# Reading a minibinder interface on a four-helix bundle

The target is a PA2169 family four-helix-bundle protein from Hyphomicrobiales: MNHDHLAALHTAIIDAREGYGKAIEKAEDPAVLERLRAVDGLHEAAHADIHRMLSAHGESADDDGSLMGSVHKVVVTARSAILGLDDASLSAFASGEENTLEAYDEAIAEMTAPADRATLLRHREALASEVSRLNRRAQADGSTII

The starting design is a 94-residue minibinder: SNRKLSRREKREIRRVLKEIEETVIEFVKVGTEEAKEAIIVILEAFKKALEKLGVDTKGLKEYIEYLKNNKFDEESIKEFKKFRKKLEEILDNN

A model of the two together, with the target as the first chain:
């Protein structure tokens, strides 16, 4: 069965959530916090559905993050300490979500169950929309210089 | 050694490598000793993770030693890019 991509997406989401958890803990700007919580909330909902899908296919869904996810948390912590978490920092999170969107695309392409594929597509579209919001907000504060 | 990395493991390493490079570039602009030490903390964590995956870390160890012994400036970015290329070659040949 082609569940390897679904499992990879599951891990990518866990890794992303660990990073958002650290950033939410450190964020002081309410607008930044709102954006971080919105994306983390999308990941929480997606994780629940994907975990259920993996379990339904008889697979053990491990909620442990990856070794590289642990490094990502250290990067987020260091960036928060040195740069702070402002609107410009949101584009770094948006850039990191490119990996998650690629993982979605791979899982969607391999998913044969139509209802599950539709669920993955909904989550992917919601994430892509929030990533666009992160990028637009970062640009409004720091990238209007020509 | 000869441990084969999955496509996903390689993709994750490359993603984190890009994230670290962007962070090095930004922290050099800050230019403080605190920013330099924060980069070293990141790189030590990356080294530990790569070691657990069986990836050769000689180039990374050399870059960490470079940072400890040199100014934290534009040359630090150039040296990171040399390390990045070496690591990408290791991943490509794995």
């Amino acid at each position: 069965m082609n569940h390897d991509h679904l499992a990879a997406l599951h891990t990518a989401i866990i890794d992303a959530r660990e990073g958002y958890g650290k950033a939410i803990e450190k964020a002081e700007d309410p607008a930044v916090l709102e954006r971080l919580r919105a994306v983390d909330g999308l990941h929480e909902a997606a994780h629940a559905d994907i975990h259920r899908m993996l379990s339904a296919h008889g697979e053990s869904a491990d909620d442990d993050g990856s070794l590289m996810g642990s490094v990502h948390k250290v990067v987020v912590t260091a960036r928060s300490a040195i740069l702070g978490l402002d609107d410009a920092s949101l584009s770094a999170f948006a850039s990191g979500e490119e990996n998650t969107l690629e993982a979605y695309d791979e899982a969607i392409a391999e998913m044969t169950a139509p209802a599950d594929r539709a669920t993955l597509l909904r989550h992917r579209e919601a994430l892509a929309s929030e990533v666009s919001r992160l990028n637009r907000r970062a640009q409004a504060d720091g990238s209007t210089i020509i | 050694s000869n441990r084969k990395l999955s496509r996903r493991e390689k993709r994750e390493i490359r993603r984190v490598l890009k994230e670290i490079e962007e962070t090095v570039i930004e922290f050099v602009k800050v230019g403080t000793e605190e920013a330099k030490e924060a980069i070293i903390v990141i790189l030590e964590a990356f080294k530990k993770a790569l070691e657990k995956l069986g990836v050769d870390t000689k180039g990374l160890k050399e870059y960490i030693e470079y940072l400890k012994n040199n100014k934290f400036d534009e040359e630090s970015i150039k040296e990171f890019k040399k390390f990045r290329k070496k690591l990408e070659e290791i991943l490509d040949n794995n």

The binder's first two helices lie along a hydrophobic stripe on the target, from Leu67 and Met68 to Ile82 and Leu83, flanked by His72 and Arg79. Binder helix 1 also reaches a more polar patch containing target Thr11, Asp15, Asn99 and Glu106.

Every structure and binding outcome here is predicted by computation, and none is measured. Each step changes the binder and is compared with the reference, the best design so far.

## Along the central stripe

Q: What happens with arginine 15 to asparagine and alanine 45 to isoleucine?

A: Predicted binding is unchanged. Asn15 adds a hydrogen bond to target Asn99, and Ile45 reaches target Val71 as well as Val74. Lost contacts with target Thr11 and Ser66 may offset these gains. The starting design remains the reference.

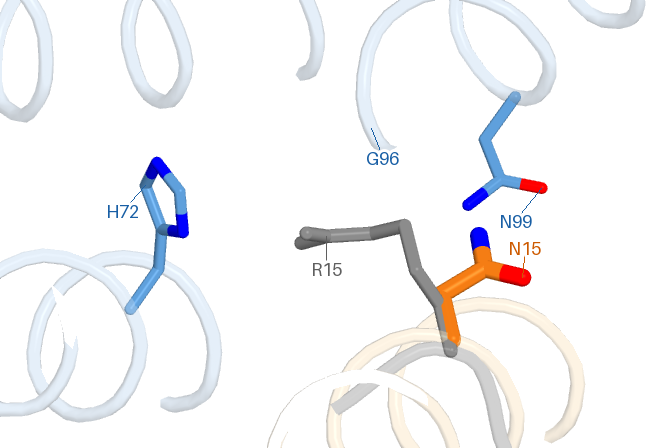
Arginine 15 to asparagine near target His72, Gly96 and Asn99, with the old side chain gray, the new one orange and the target blue. In every panel, a dashed line is a polar contact in that particular model; the description keeps to bonds found in a majority of the models.

Q: How about glutamate 19 to phenylalanine, with alanine 45 to methionine?

A: The pair scores level with the reference and is dropped. Phe19 gives up a hydrogen bond to target His72 but spreads onto Val76, Arg79, Ala92 and Phe93. Met45, like alanine, touches target Val74. A broader footprint need not improve the prediction.

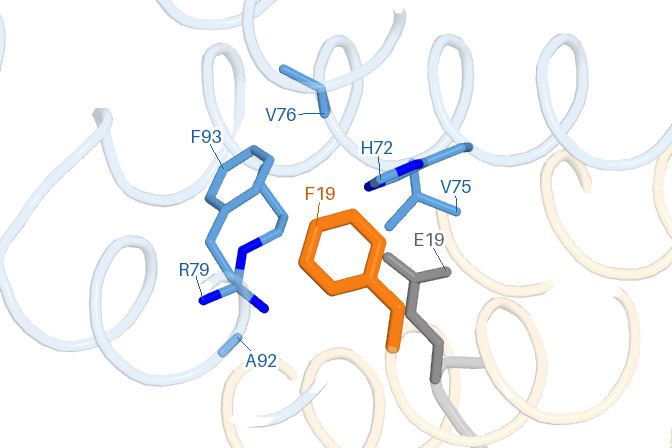
Glutamate 19 to phenylalanine among target His72, Val75, Val76, Arg79, Ala92 and Phe93.

Q: What do glutamate 19 to leucine and glutamate 26 to tryptophan do?

A: They leave predicted binding unchanged, and neither is kept. Leu19 rests against target His72 and Ala92, losing glutamate's hydrogen bond to the histidine. Trp26 covers target Leu83 and Ala88, where glutamate made little contact. The exchange of polar for hydrophobic contacts may roughly balance.

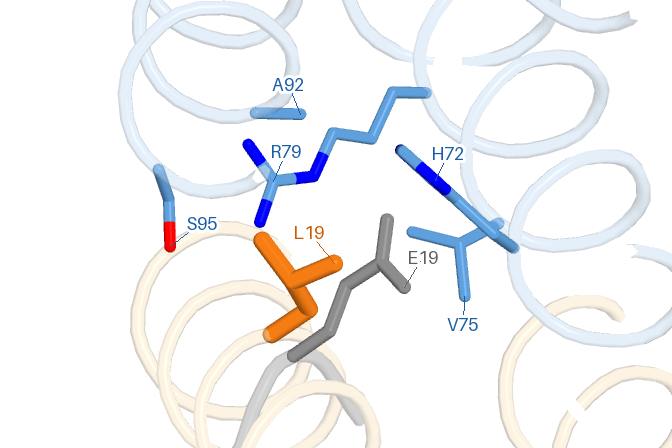
Glutamate 19 to leucine beside target His72, Val75, Arg79, Ala92 and Ser95.

## The rim and helix 2

Q: What follows from glutamate 34 to lysine and lysine 61 to aspartate?

A: Predicted binding holds steady, so the reference stands. Lys34 only grazes target Ile82, which glutamate leaned on. Position 61, in binder helix 3, has no lasting target contact with either charge.

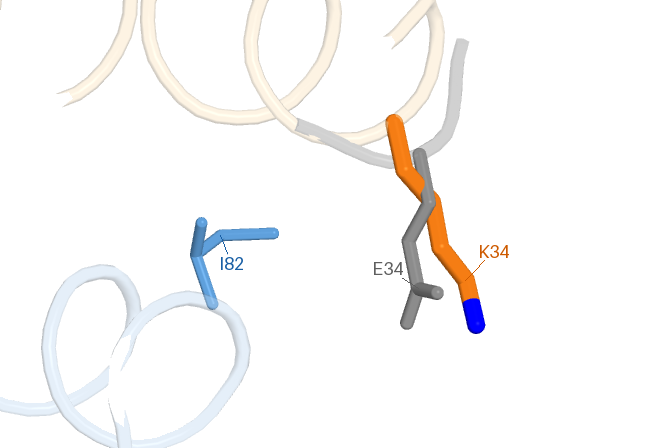
Glutamate 34 to lysine next to target Ile82.

Q: And valine 16 to threonine, glutamate 26 to lysine and leucine 53 to histidine?

A: The trio scores about the same and is set aside. Thr16 keeps valine's contacts with target Met68 and Val71, His53 stays on target Leu67, and Lys26 settles against target Leu83. Added polarity seems tolerated here with the packing preserved.

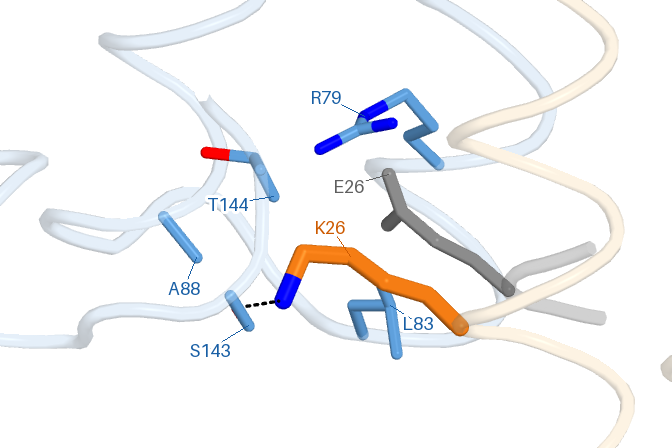
Glutamate 26 to lysine near target Arg79, Leu83, Ala88, Ser143 and Thr144.

Q: Where do glutamate 22 to phenylalanine and lysine 52 to arginine lead?

A: Predicted binding is unaffected, and the reference stays. Phe22 lies against target Arg79 and Ala92, where glutamate hardly engaged the surface. Arg52 preserves both lysine's charge and its contact with target Leu67.

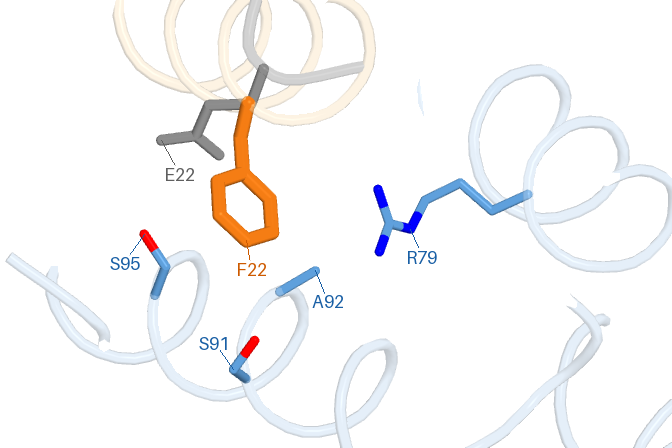
Glutamate 22 to phenylalanine beside target Arg79, Ser91, Ala92 and Ser95.

Q: What about arginine 11 to leucine, glutamate 34 to glutamine and leucine 50 to histidine?

A: This design ties with the reference and is not kept. Leu11 forfeits a salt bridge to target Glu106, suggesting that the bridge is dispensable here. Gln34 still meets target Ile82, and His50, like leucine, just brushes target Met68.

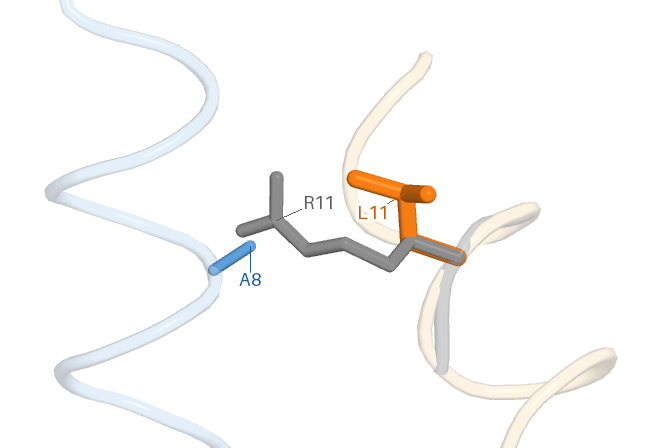
Arginine 11 to leucine near target Ala8, with the old binder overlaid on the new pose.

Q: How do isoleucine 20 to methionine and leucine 53 to tryptophan fare?

A: Predicted binding is unchanged, and both are dropped. Position 20 remains at the fringe of target Val75. The larger Trp53 reaches beyond target Leu67 to Met68, without evident benefit.

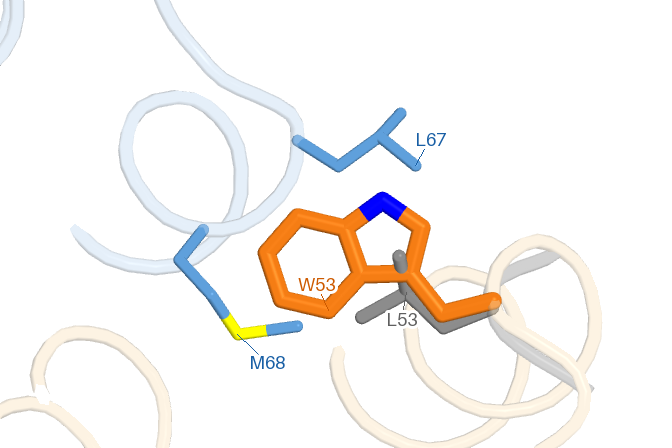
Leucine 53 to tryptophan against target Leu67 and Met68.

Q: What comes of isoleucine 42 to leucine with alanine 45 to methionine?

A: The result scores alongside the starting design, which remains the reference. Leu42 keeps target Val75 but lets go of Val74 and Ala78, while Met45 maintains position 45's contact with Val74. The stripe appears to tolerate some reshuffling of hydrophobic shapes.

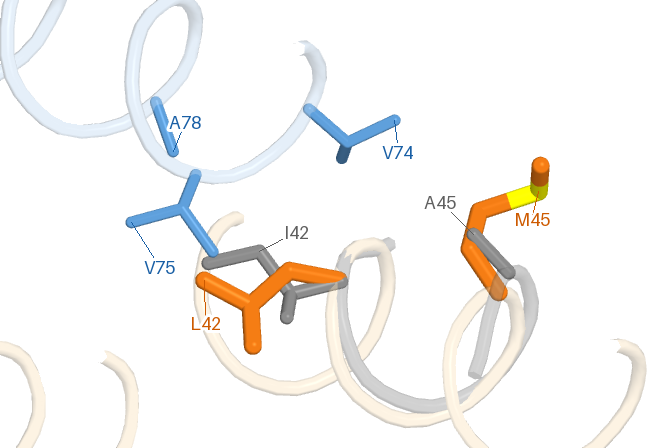
Isoleucine 42 to leucine and alanine 45 to methionine over target Val74, Val75 and Ala78.

## Helix 1 and the polar patch

Q: What happens when arginine 8 and arginine 15 both go to phenylalanine?

A: Predicted binding is improved, making this the new reference. Phe8 trades a hydrogen bond with target Thr11 for packing across Asp4, His5 and Ala8. Phe15 extends from target Asn99 to His72 and Gly96. Flat rings may cover these surfaces better than flexible arginines, though either change could be responsible.

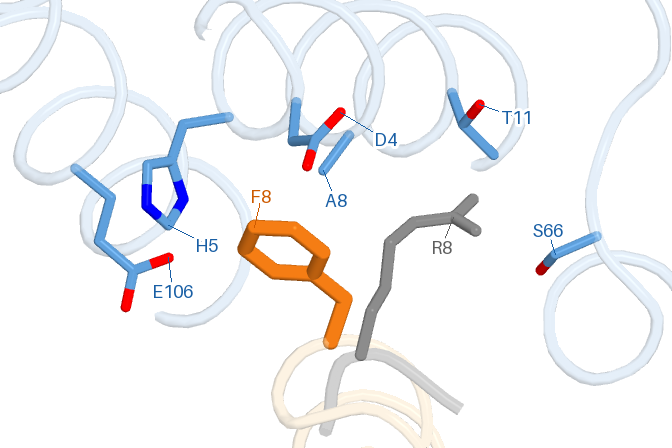
Arginine 8 to phenylalanine near target Asp4, His5, Ala8, Thr11, Ser66 and Glu106.

Q: And glutamate 12 to glutamine, phenylalanine 15 to tyrosine and glutamate 22 to glutamine?

A: This design is predicted to bind better and becomes the reference. Glu12 sat near target Asp15, a like charge. Neutral Gln12 hydrogen-bonds to it while keeping target Ser66 and Met68, a plausible but unisolated source of the gain. Tyr15 retains target Gly96 and Asn99 but leaves His72, and Gln22 scarcely touches the target.

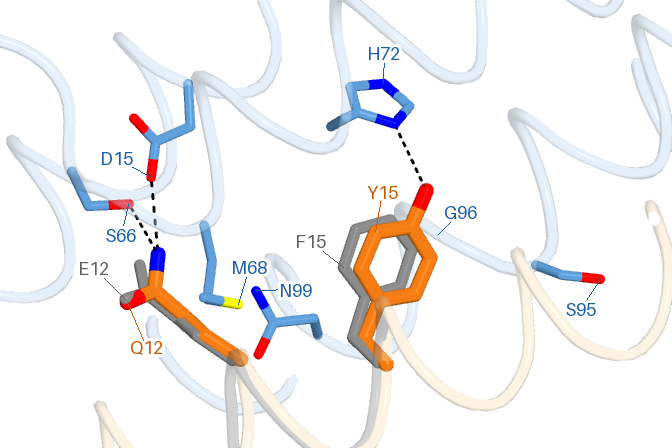
Glutamate 12 to glutamine and phenylalanine 15 to tyrosine among target Asp15, Ser66, Met68, His72, Ser95, Gly96 and Asn99.

Q: What do tyrosine 15 to threonine, phenylalanine 27 to tyrosine and alanine 45 to isoleucine do?

A: Together they are predicted to impair binding and are discarded. Short Thr15 hardly reaches target Gly96 and Asn99. Tyr27 swaps packing on target Ala78 and Arg79 for hydrogen bonds to their backbone. Ile45 stays on target Val74, but binder Ala38 and Ile42 lose contacts with the stripe. Poorer packing in either region could explain the decline.

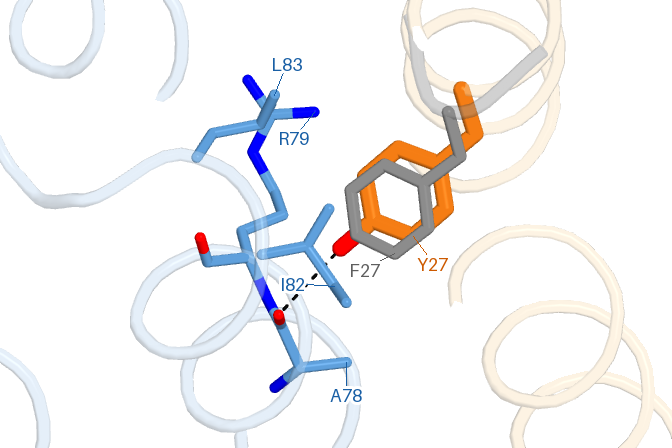
Phenylalanine 27 to tyrosine beside target Ala78, Arg79, Ile82 and Leu83.

Q: How about phenylalanine 8 to arginine with valine 16 to arginine?

A: Predicted binding is reduced, so the reference holds. Arg8 touches target Ala8 but loses the ring's contact with Thr11. Arg16 adds target His72 to Met68 and Val71, while binder Gln12 loses its hydrogen bond to target Asp15. The blame cannot be assigned to either arginine alone.

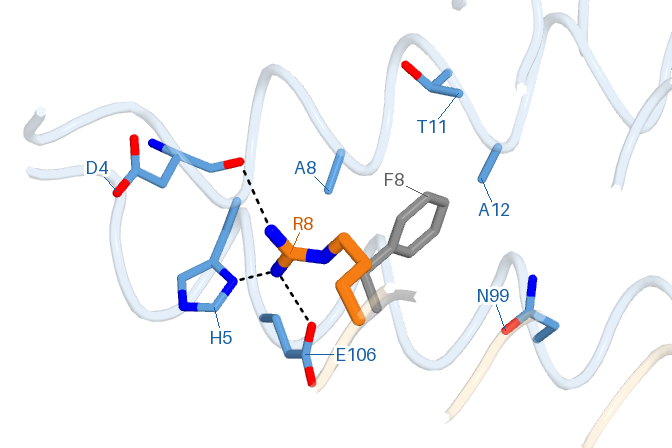
Phenylalanine 8 to arginine near target Asp4, His5, Ala8, Thr11, Ala12, Asn99 and Glu106.

Q: What follows from phenylalanine 8 to arginine, glutamine 12 to glutamate and tyrosine 15 to arginine?

A: The design scores below the reference and is dropped. Arg8 loses target Thr11, Arg15 loses target Gly96, and Glu12 again puts negative charge beside target Asp15. This is the starting design plus Gln22, so that glutamine alone does not account for the earlier gains.

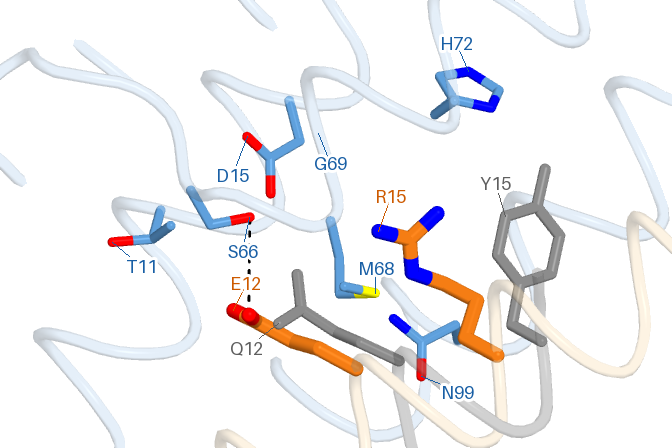
Glutamine 12 to glutamate and tyrosine 15 to arginine among target Thr11, Asp15, Ser66, Met68, Gly69, His72 and Asn99.

## Around target His72

Q: Where do valine 16 to lysine and lysine 52 to glutamine lead?

A: They are predicted to stabilize the complex and give the new reference. Lys16 keeps valine's packing on target Met68 and Val71, adding packing and a hydrogen bond with His72. Its long carbon chain and polar tip plausibly suit this boundary. Gln52 still rests on target Leu67, and binder Arg7 and Phe8 pick up target His5, so the credit may be shared.

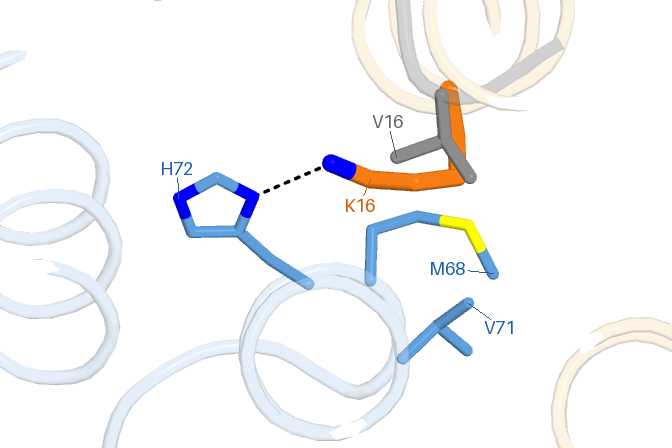
Valine 16 to lysine against target Met68, Val71 and His72.

Q: What about glutamate 19 to aspartate, isoleucine 39 to methionine and valine 41 to threonine?

A: Predicted binding is unchanged, and the reference stays. The shorter Asp19 loses the hydrogen bond to target His72 and only skims Val75, apparently at little cost. Positions 39 and 41 have little or no target contact before or after.

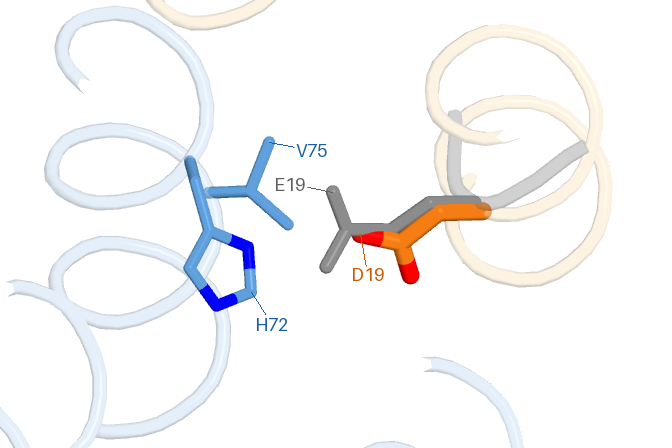
Glutamate 19 to aspartate near target His72 and Val75.

## The whole interface

The best design carries Phe8, Gln12, Tyr15, Lys16, Gln22 and Gln52. It is predicted to bind far better than the start, with a confidently modelled interface.

Its sequence is: SNRKLSRFEKRQIRYKLKEIEQTVIEFVKVGTEEAKEAIIVILEAFKKALEQLGVDTKGLKEYIEYLKNNKFDEESIKEFKKFRKKLEEILDNN

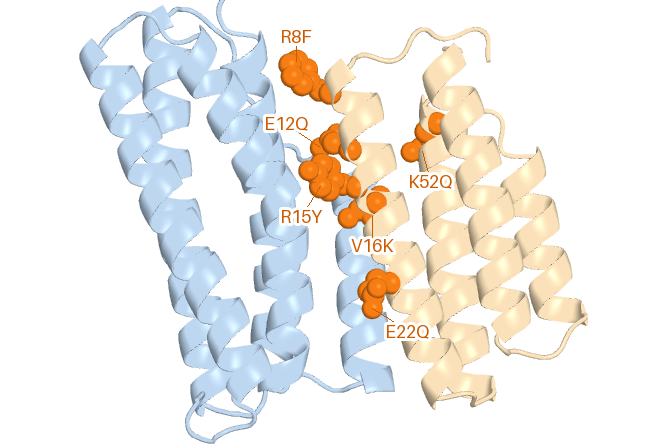
The final complex, with the target pale blue, the binder pale orange and side chains that differ from the start as orange spheres.

The predictions favor a hydrophobic base, with binder Phe27, Val30, Ala38, Ile42, Ala45, Phe46, Ala49 and Leu53 covering the target's stripe. Around it, binder Thr23 and Glu26 engage target Arg79, and Arg7 and Arg11 pair with target Glu106. Designs with extra bulk at binder positions 19, 22, 26, 45 or 53 bring no predicted gain.

The improvements cluster on binder helix 1, though each comes from combined changes. The predictions favor a ring at 8 against target His5 and Ala8, a neutral amide at 12 beside target Asp15, and a ring at 15 over target Asn99, where the final tyrosine also hydrogen-bonds to Glu102. At 16 they favor lysine, reaching across target Met68 to His72.

They argue against restoring the arginines at 8 and 15 together with glutamate at 12, against pairing arginines at 8 and 16, and against combining a short side chain at 15 with tyrosine at 27 and isoleucine at 45.